# Nanobody variants against a Vulcanisaeta phosphoribosyltransferase

Target, a phosphoribosyltransferase from Vulcanisaeta: MADYHRYKWEDIERGVLKLVQDVVKSGYQPDVLIGISKGGVVIASLMSDMLGVPADLMQLSHWGFGKAKDDVVIKYGPSIDVKNLSVLLIDDVSDTGMTLNTAKEILIRLGAKEVKTAVLDYKAMSSKYVPDYYAYKWINWVYIIYPWESFETFKNVGINDARVIFTKHELIKMQELMRP

Starting nanobody (numbered sequentially, not by an antibody scheme): EVQLVESGGGVVQPGRSLRLSCAASGFTISNYSMHWVRQAPGKGLEWIGNIVINEYKNYNPSLKSLVTISRDDSTNTLYLQMNSLRAEDTAIYYCARGIPAVEGGPGGIEYIQSWGKGTLVTVSS

Predicted structure:
């Protein structure tokens, strides 16, 4: 059984504030924030409010290419033209670093002047890419559960793990609300 | 089984220093955020600080100049060094295990998941 860490929304807000503070302290002034769907979009929306910078999104997919290799391709976005813009590229976690690094490379190829990266959670032991900004640096691998993933997590873990992760009340509510 | 056993408490004169130890078993101490908490007689719990790695520690601001948290990974032991002890430092001192080791994480009692039984420190002349 892997170690689990479950976020509350308060923890998200705290982490986002740390990212904003670090971006401001560094003097980086992005023209646009681009969130990687789904968690990156939530974080980018919150950061957009705090920084006063417009936010857009990218959706990436492993589908359609190199099944023996987990190739990452754009499924959708960004909708703005990034040519000659400074971008802050945002995701929730850097686990292996492949998604973040691939999305950065794509934006540079599309003509972005500069791309810096931000995540809430940087898994230092497994991520080959070091984000420019992170709220939390994890020393050992941990299964992280964000508020926007609670239903998906419930569906994907076994009942024994679900009982560790969720309260009894939450398990009952999730079973009542679940639709195939 | 997770066990945390504090030692090194006792009666000490004001102005002296004291080092508390916490022997951990059932888990590897370096994989978790480790905490010290104290409770003075008739008072609530007071978070002292935590350690994730030697380079990343957080302290209660009111105690920061008086305490140092360290650990020895080879013996799976957590330490609390306290200096210039005062009568108000009389308390039960608890060793505690928090969430998995993360730099940037907040300090505080709400992140503690397992507690030791505590060791009493009495500062009196």
């Amino acid at each position: 059984m892997a170690d689990y860490h479950r976020y509350k929304w308060e923890d998200i807000e705290r982490g986002v504030l740390k990212l904003v503070q670090d971006v401001v302290k560094s003097g980086y002034q992005p023209d646009v924030l681009i969130g990687i769907s789904k968690g990156g979009v939530v974080i980018a929306s919150l950061m957009s409010d705090m920084l006063g910078v417009p936010a857009d999104l990218m959706q990436l997919s492993h589908w359609g290419f190199g099944k023996a290799k987990d190739d990452v391709v754009i499924k959708y976005g960004p909708s703005i033209d990034v040519k000659n813009l400074s971008v802050l590229l945002i995701d929730d976690v850097s686990d292996t670093g492949m998604t973040l690094n691939t999305a950065k490379e794509i934006l540079i190829r599309l003509g972005a002047k500069e791309v810096k990266t931000a995540v809430l959670d940087y898994k230092a032991m497994s991520s080959k890419y070091v984000p420019d900004y992170y709220a939390y640096k994890w020393i050992n691998w941990v299964y992280i559960i964000y508020p926007w993933e609670s239903f998906e997590t419930f569906k994907n873990v076994g009942i024994n793990d679900a009982r560790v992760i969720f309260t009894k009340h939450e398990l009952i509510k999730m079973q009542e609300l679940m639709r195939p | 089984e997770v066990q945390l056993v504090e030692s090194g408490g006792g009666v000490v004169q004001p102005g002296r220093s004291l080092r508390l130890s916490c022997a951990a078993s059932g888990f590897t101490i370096s994989n978790y955020s480790m905490h010290w908490v104290r409770q003075a007689p008739g008072k609530g719990l007071e978070w002292i600080g935590n350690i994730v790695i030697n380079e990343y520690k957080n302290y209660n601001p009111s105690l920061k100049s008086l305490v140092t948290i360290s650990r020895d990974d080879s013996t799976n032991t957590l330490y609390l060094q306290m200096n210039s002890l005062r009568a108000e430092d009389t308390a039960i001192y608890y060793c505690a295990r928090g969430i998995p080791a993360v730099e940037g994480g907040p300090g505080g009692i709400e992140y503690i998941q397992s507690w030791g039984k505590g060791t009493l420190v009495t500062v009196s002349s």

Every structure and binding outcome here comes from a computed prediction, not a measurement.

## Variant 1: p.Val102Ile

Binder Val102, in CDR3, rests against target Tyr136 and Trp138, and isoleucine makes it one carbon larger. With p.Val102Ile, predicted binding suffers relative to the starting design, so valine stays.

The variant has no reliable pose from which to read contacts. The space beside the aromatic rings may suit a side chain no larger than valine.

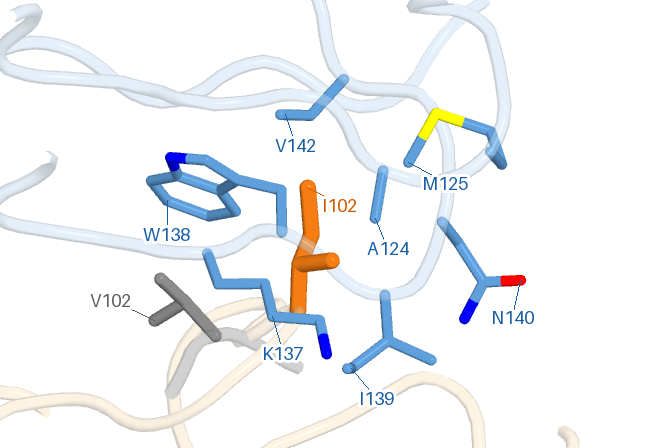
Binder p.Val102Ile is laid onto the earlier pose near target Lys137, Trp138 and Ile139, with the old side chain gray, the new one orange and target residues blue. The close-ups each come from a single predicted structure, whose polar contacts are dashed; some don't hold up in repeat predictions, and the text doesn't count them.

## Variant 2: p.Glu103Gln

Binder Glu103, in CDR3, forms a backbone-to-backbone hydrogen bond with target Lys137 and lies against Lys137 and Ile139. Carrying p.Glu103Gln, the nanobody is predicted to be a weaker binder than the best design so far, and glutamate is kept.

Its placement on the target is uncertain. Glutamine offers the same backbone and a similar shape, so the loss may reflect the missing negative charge near the lysine.

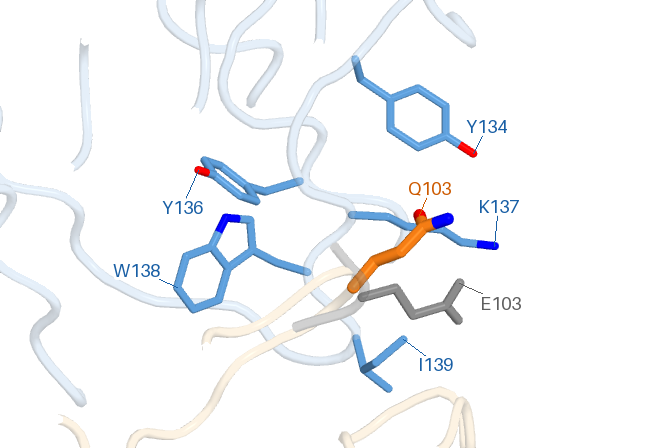
Binder p.Glu103Gln is overlaid on the earlier pose beside target Tyr136, Lys137 and Ile139.

## Variant 3: p.Pro106Tyr

Binder Pro106, in CDR3, only grazes target Arg14. Against the target, the p.Pro106Tyr variant is computed to perform worse than the best design so far, and it is set aside.

No dependable complex emerges. Since proline makes so little contact, its value may lie in restricting the backbone and holding the loop in shape.

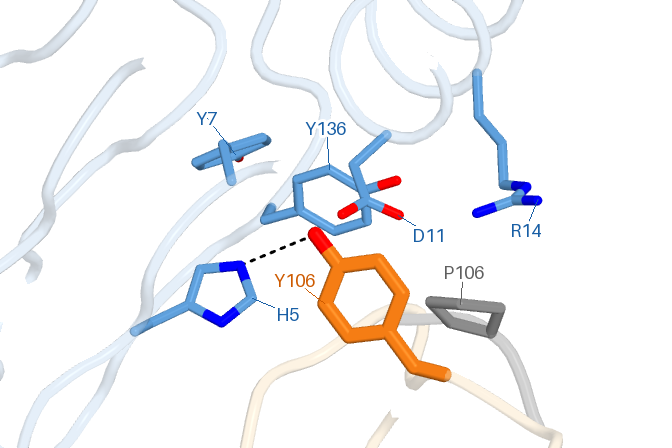
Binder p.Pro106Tyr is shown with target Asp11, Arg14 and Tyr136.

## Variant 4: p.Tyr32Trp

Binder Tyr32, in CDR1, hydrogen-bonds to Asp3 in a target loop. Predicted binding strength for p.Tyr32Trp seems lower than for the best design so far, so tyrosine remains.

The new contacts cannot be assigned with confidence. Tryptophan is still aromatic, but it is bulkier and lacks the hydroxyl, so it probably cannot present a donor to the aspartate in the same place.

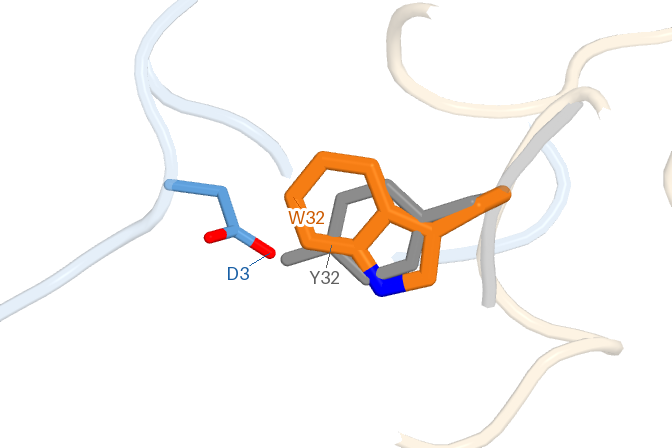
Binder p.Tyr32Trp is superimposed on the earlier pose next to target Asp3.

## Variant 5: p.Ile99Leu

Binder Ile99, in CDR3, sits against His5 on a target strand. I'd call p.Ile99Leu a loser for predicted binding, and it is not carried forward.

The model gives no trustworthy arrangement for this variant. Leucine matches isoleucine in size but branches farther from the backbone, which suggests that shape matters here as well as hydrophobicity.

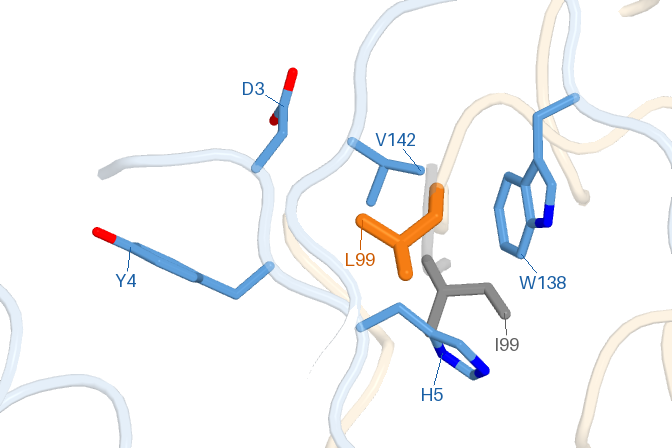
Binder p.Ile99Leu appears with target His5, Trp138 and Val142.

## Variant 6: p.Ile53Thr

Binder Ile53, in CDR2, makes only marginal contact with Ile139 in a target loop. Introduced into the best design so far, p.Ile53Thr produces a predicted gain in binding and is carried forward.

Thr53 now packs against target Ile139. Threonine keeps the branch near the backbone while being smaller and more polar, which may let CDR2 settle more comfortably against the target.

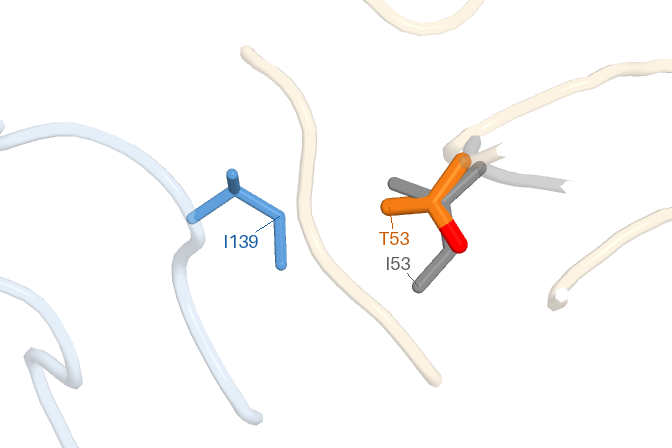
Binder p.Ile53Thr is shown beside target Ile139.

## Variant 7: p.Pro106Asp

In the design carrying Thr53, binder Pro106 lightly brushes target Arg14 and Tyr136. With p.Pro106Asp, predicted binding suffers badly, and proline is retained.

Aspartate could in principle pair with the arginine, but there is no credible pose to support that. Both an aromatic and an acidic replacement lose ground, consistent with proline shaping CDR3. Charge repulsion from nearby target Asp11 might add to the cost.

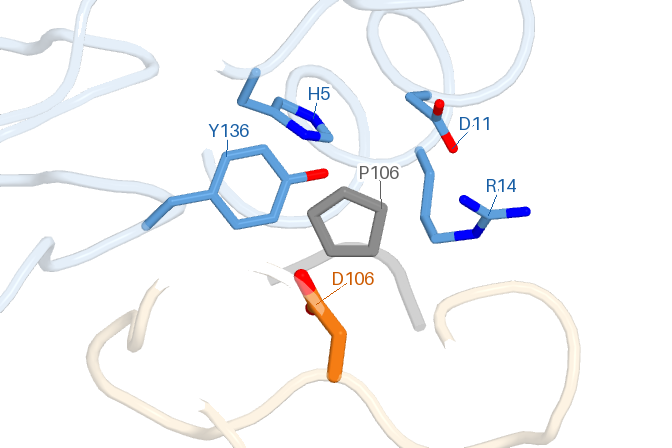
Binder p.Pro106Asp is laid onto the earlier pose near target Asp11, Arg14 and Tyr136.

## Variant 8: p.Ser30Asp

Binder Ser30, in CDR1, just reaches target Asn140. Carrying p.Ser30Asp, the nanobody is expected to bind about as well as the best design so far, which keeps its serine.

Asp30 makes the same glancing contact. The position probably lies too far toward the rim for the added charge to matter much.

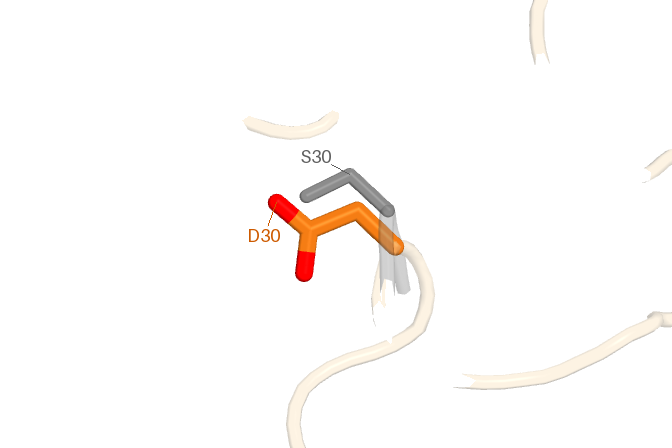
Binder p.Ser30Asp is shown with no target residue close enough to be drawn.

## Variant 9: p.Asn31Arg

Binder Asn31, in CDR1, hydrogen-bonds to Asn140 in a target loop. Against the target, the p.Asn31Arg variant is predicted to perform better than the best design so far, and Arg31 is carried forward with Thr53.

Arg31 lies against Asn140 in place of the hydrogen bond. Its long side chain also brings a positive charge toward target Asp3, a plausible source of the gain.

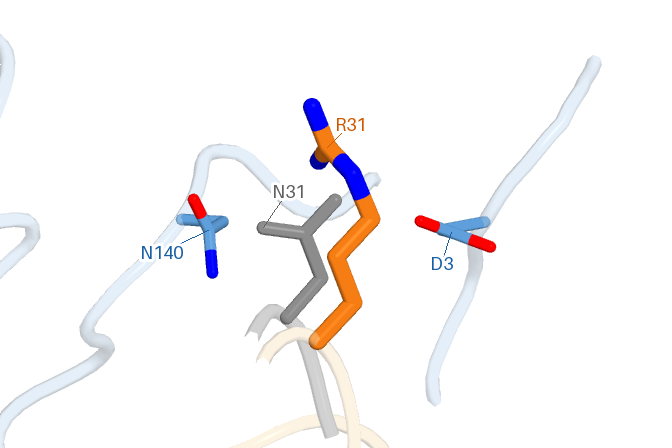
Binder p.Asn31Arg appears with target Asp3 and Asn140.

## Variant 10: p.Val102Met

Binder Val102 still rests on target Tyr136 and Trp138, and methionine gives it a longer, unbranched side chain. Computed binding strength for p.Val102Met seems lower than for the best design so far, so the mutation is dropped.

Met102 touches the same aromatic residues, so the contacts alone do not explain the loss. As with isoleucine, the extra bulk may fit less well, and a flexible chain costs more to hold still.

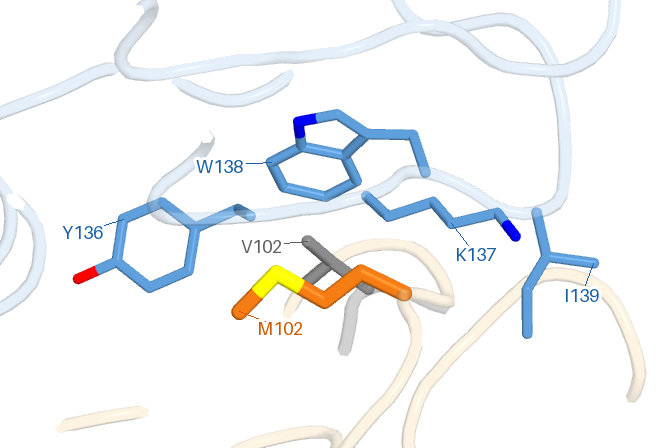
Binder p.Val102Met is shown alongside target Tyr136, Lys137, Trp138 and Ile139.

## Variant 11: p.Ala101Phe

Binder Ala101, in CDR3, nestles against target Ile139, and their backbones share a hydrogen bond. I'd call p.Ala101Phe a heavy loser for predicted binding, and alanine stays.

The variant cannot be placed reliably. Backbone pairing needs the chains close together, and a phenyl ring probably finds no room without pushing them apart.

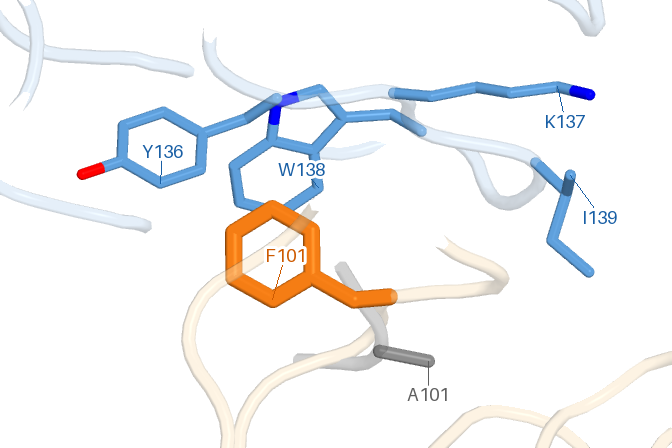
Binder p.Ala101Phe appears near target Lys137, Trp138 and Ile139.

## Variant 12: p.Tyr32Asn

Binder Tyr32, the CDR1 hydrogen-bond partner of target Asp3, becomes a short amide. Introduced into the best design so far, p.Tyr32Asn produces a large loss in predicted binding and is discarded.

No convincing bound structure results. Asparagine can donate a hydrogen bond but probably falls short of the aspartate. Together with the tryptophan variant, this suggests a need for tyrosine's particular reach and hydroxyl position.

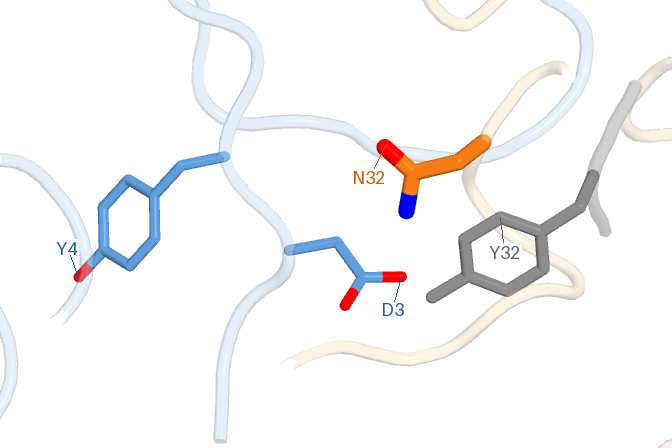
Binder p.Tyr32Asn is shown with target Asp3 and Tyr4.

## Variant 13: p.Val102Thr

Binder Val102, against target Tyr136 and Trp138, exchanges a methyl group for a hydroxyl. With p.Val102Thr, modelled binding suffers severely, and valine is again kept.

The pose is too uncertain to interpret. Threonine has nearly the shape of valine, so the likely cost is burying a polar group against aromatic surfaces. The replacements at this position together point to a compact, nonpolar side chain.

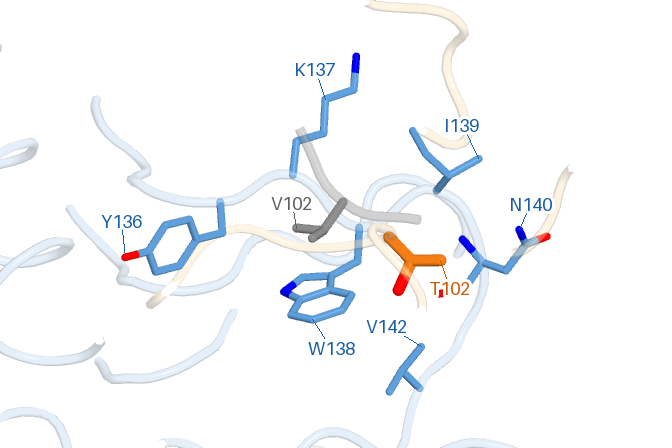
Binder p.Val102Thr is overlaid on the earlier pose near target Tyr136, Trp138 and Ile139.

## Variant 14: p.Tyr111His

Binder Tyr111, in CDR3, hydrogen-bonds to target Arg14 in the starting design. In the best design so far, it leans on and hydrogen-bonds to Asp11 of the target helix. Carrying p.Tyr111His, the nanobody is predicted to bind much the same, and tyrosine stays.

His111 keeps the hydrogen bond to Asp11 without the packing, while binder Val102 gains contact with target Lys137. Preserving the polar interaction may be enough here.

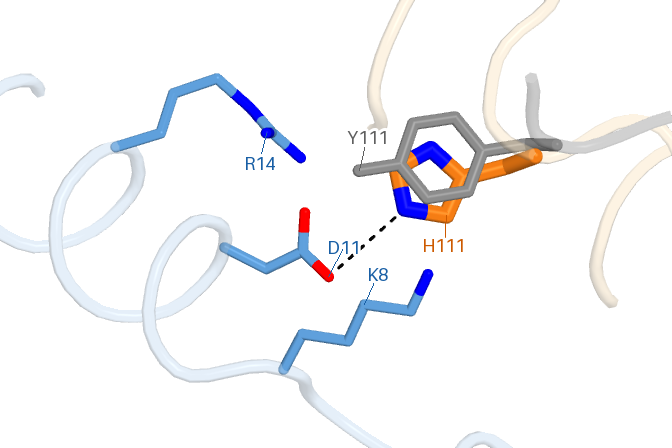
Binder p.Tyr111His appears with target Lys8, Asp11 and Arg14.

## Variant 15: p.Gly105Phe

Binder Gly105, in CDR3, has no side chain and only skims target Tyr136. Against the target, the p.Gly105Phe variant is computed to perform better than the best design so far, and the mutation is kept.

Phe105 packs against target His5, Tyr7, Asp11, Tyr136 and Trp138, and binder Pro106 now rests on target Arg14. The ring probably fills a largely aromatic hollow that glycine leaves empty.

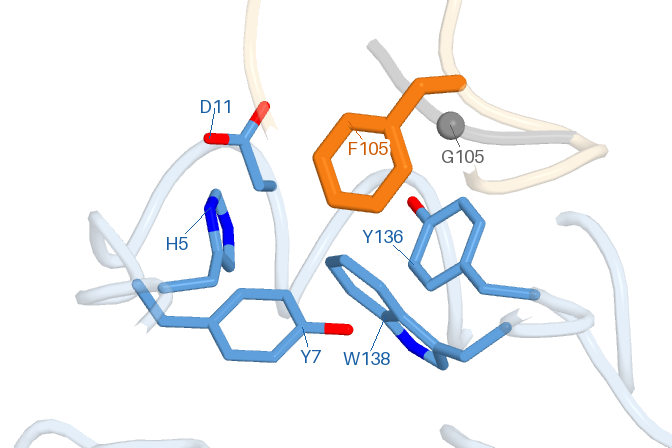
Binder p.Gly105Phe is shown with target His5, Tyr7, Asp11, Tyr136 and Trp138.

## Combined design: p.Asn31Arg, p.Ile53Thr and p.Gly105Phe

Best design overall: EVQLVESGGGVVQPGRSLRLSCAASGFTISRYSMHWVRQAPGKGLEWIGNIVTNEYKNYNPSLKSLVTISRDDSTNTLYLQMNSLRAEDTAIYYCARGIPAVEGFPGGIEYIQSWGKGTLVTVSS

This design ranks far above the start in predicted binding, and its interface is modelled with confidence. In this complex, binder Arg31 forms a salt bridge with target Asp3, and binder Tyr111 hydrogen-bonds to both target Asp11 and Arg14.

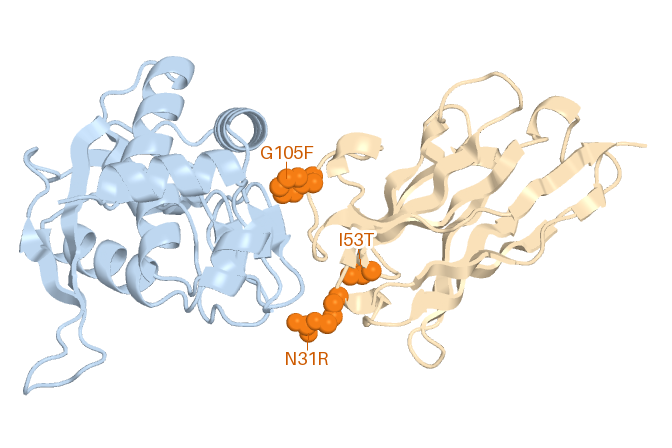
The whole final complex has the target in pale blue and the binder in pale orange, with binder Arg31, Thr53 and Phe105 as orange spheres.

## What this target wants from a binder

The predictions favor an interface carried mainly by CDR3, with the backbones of binder Ala101 and Glu103 paired to target Ile139 and Lys137. Along this stretch, they prefer a small residue at binder position 101, compact nonpolar valine at 102 and a negative charge at 103. An aromatic ring at 105 suits the patch around target Tyr7, Tyr136 and Trp138. Flanking these, binder Ile99 meets target His5, and binder Pro106 meets target Arg14. Binder Pro100 touches target Trp138 and Val142 but is untested.

Outside CDR3, the predictions favor binder Arg31 and Tyr32 as charged and hydrogen-bonding partners for target Asp3, and threonine at binder position 53 against target Ile139. There is some freedom elsewhere in the binder, since position 30 accepts serine or aspartate and position 111 accepts tyrosine or histidine.

The binder mutations most strongly disfavored are a bulky ring at 101, a hydroxyl at 102, a short amide at 32 and an acid in place of Pro106. Even conservative swaps at 32, 99, 102 and 103 lower predicted binding, so chemical similarity is a poor guide to what these positions tolerate.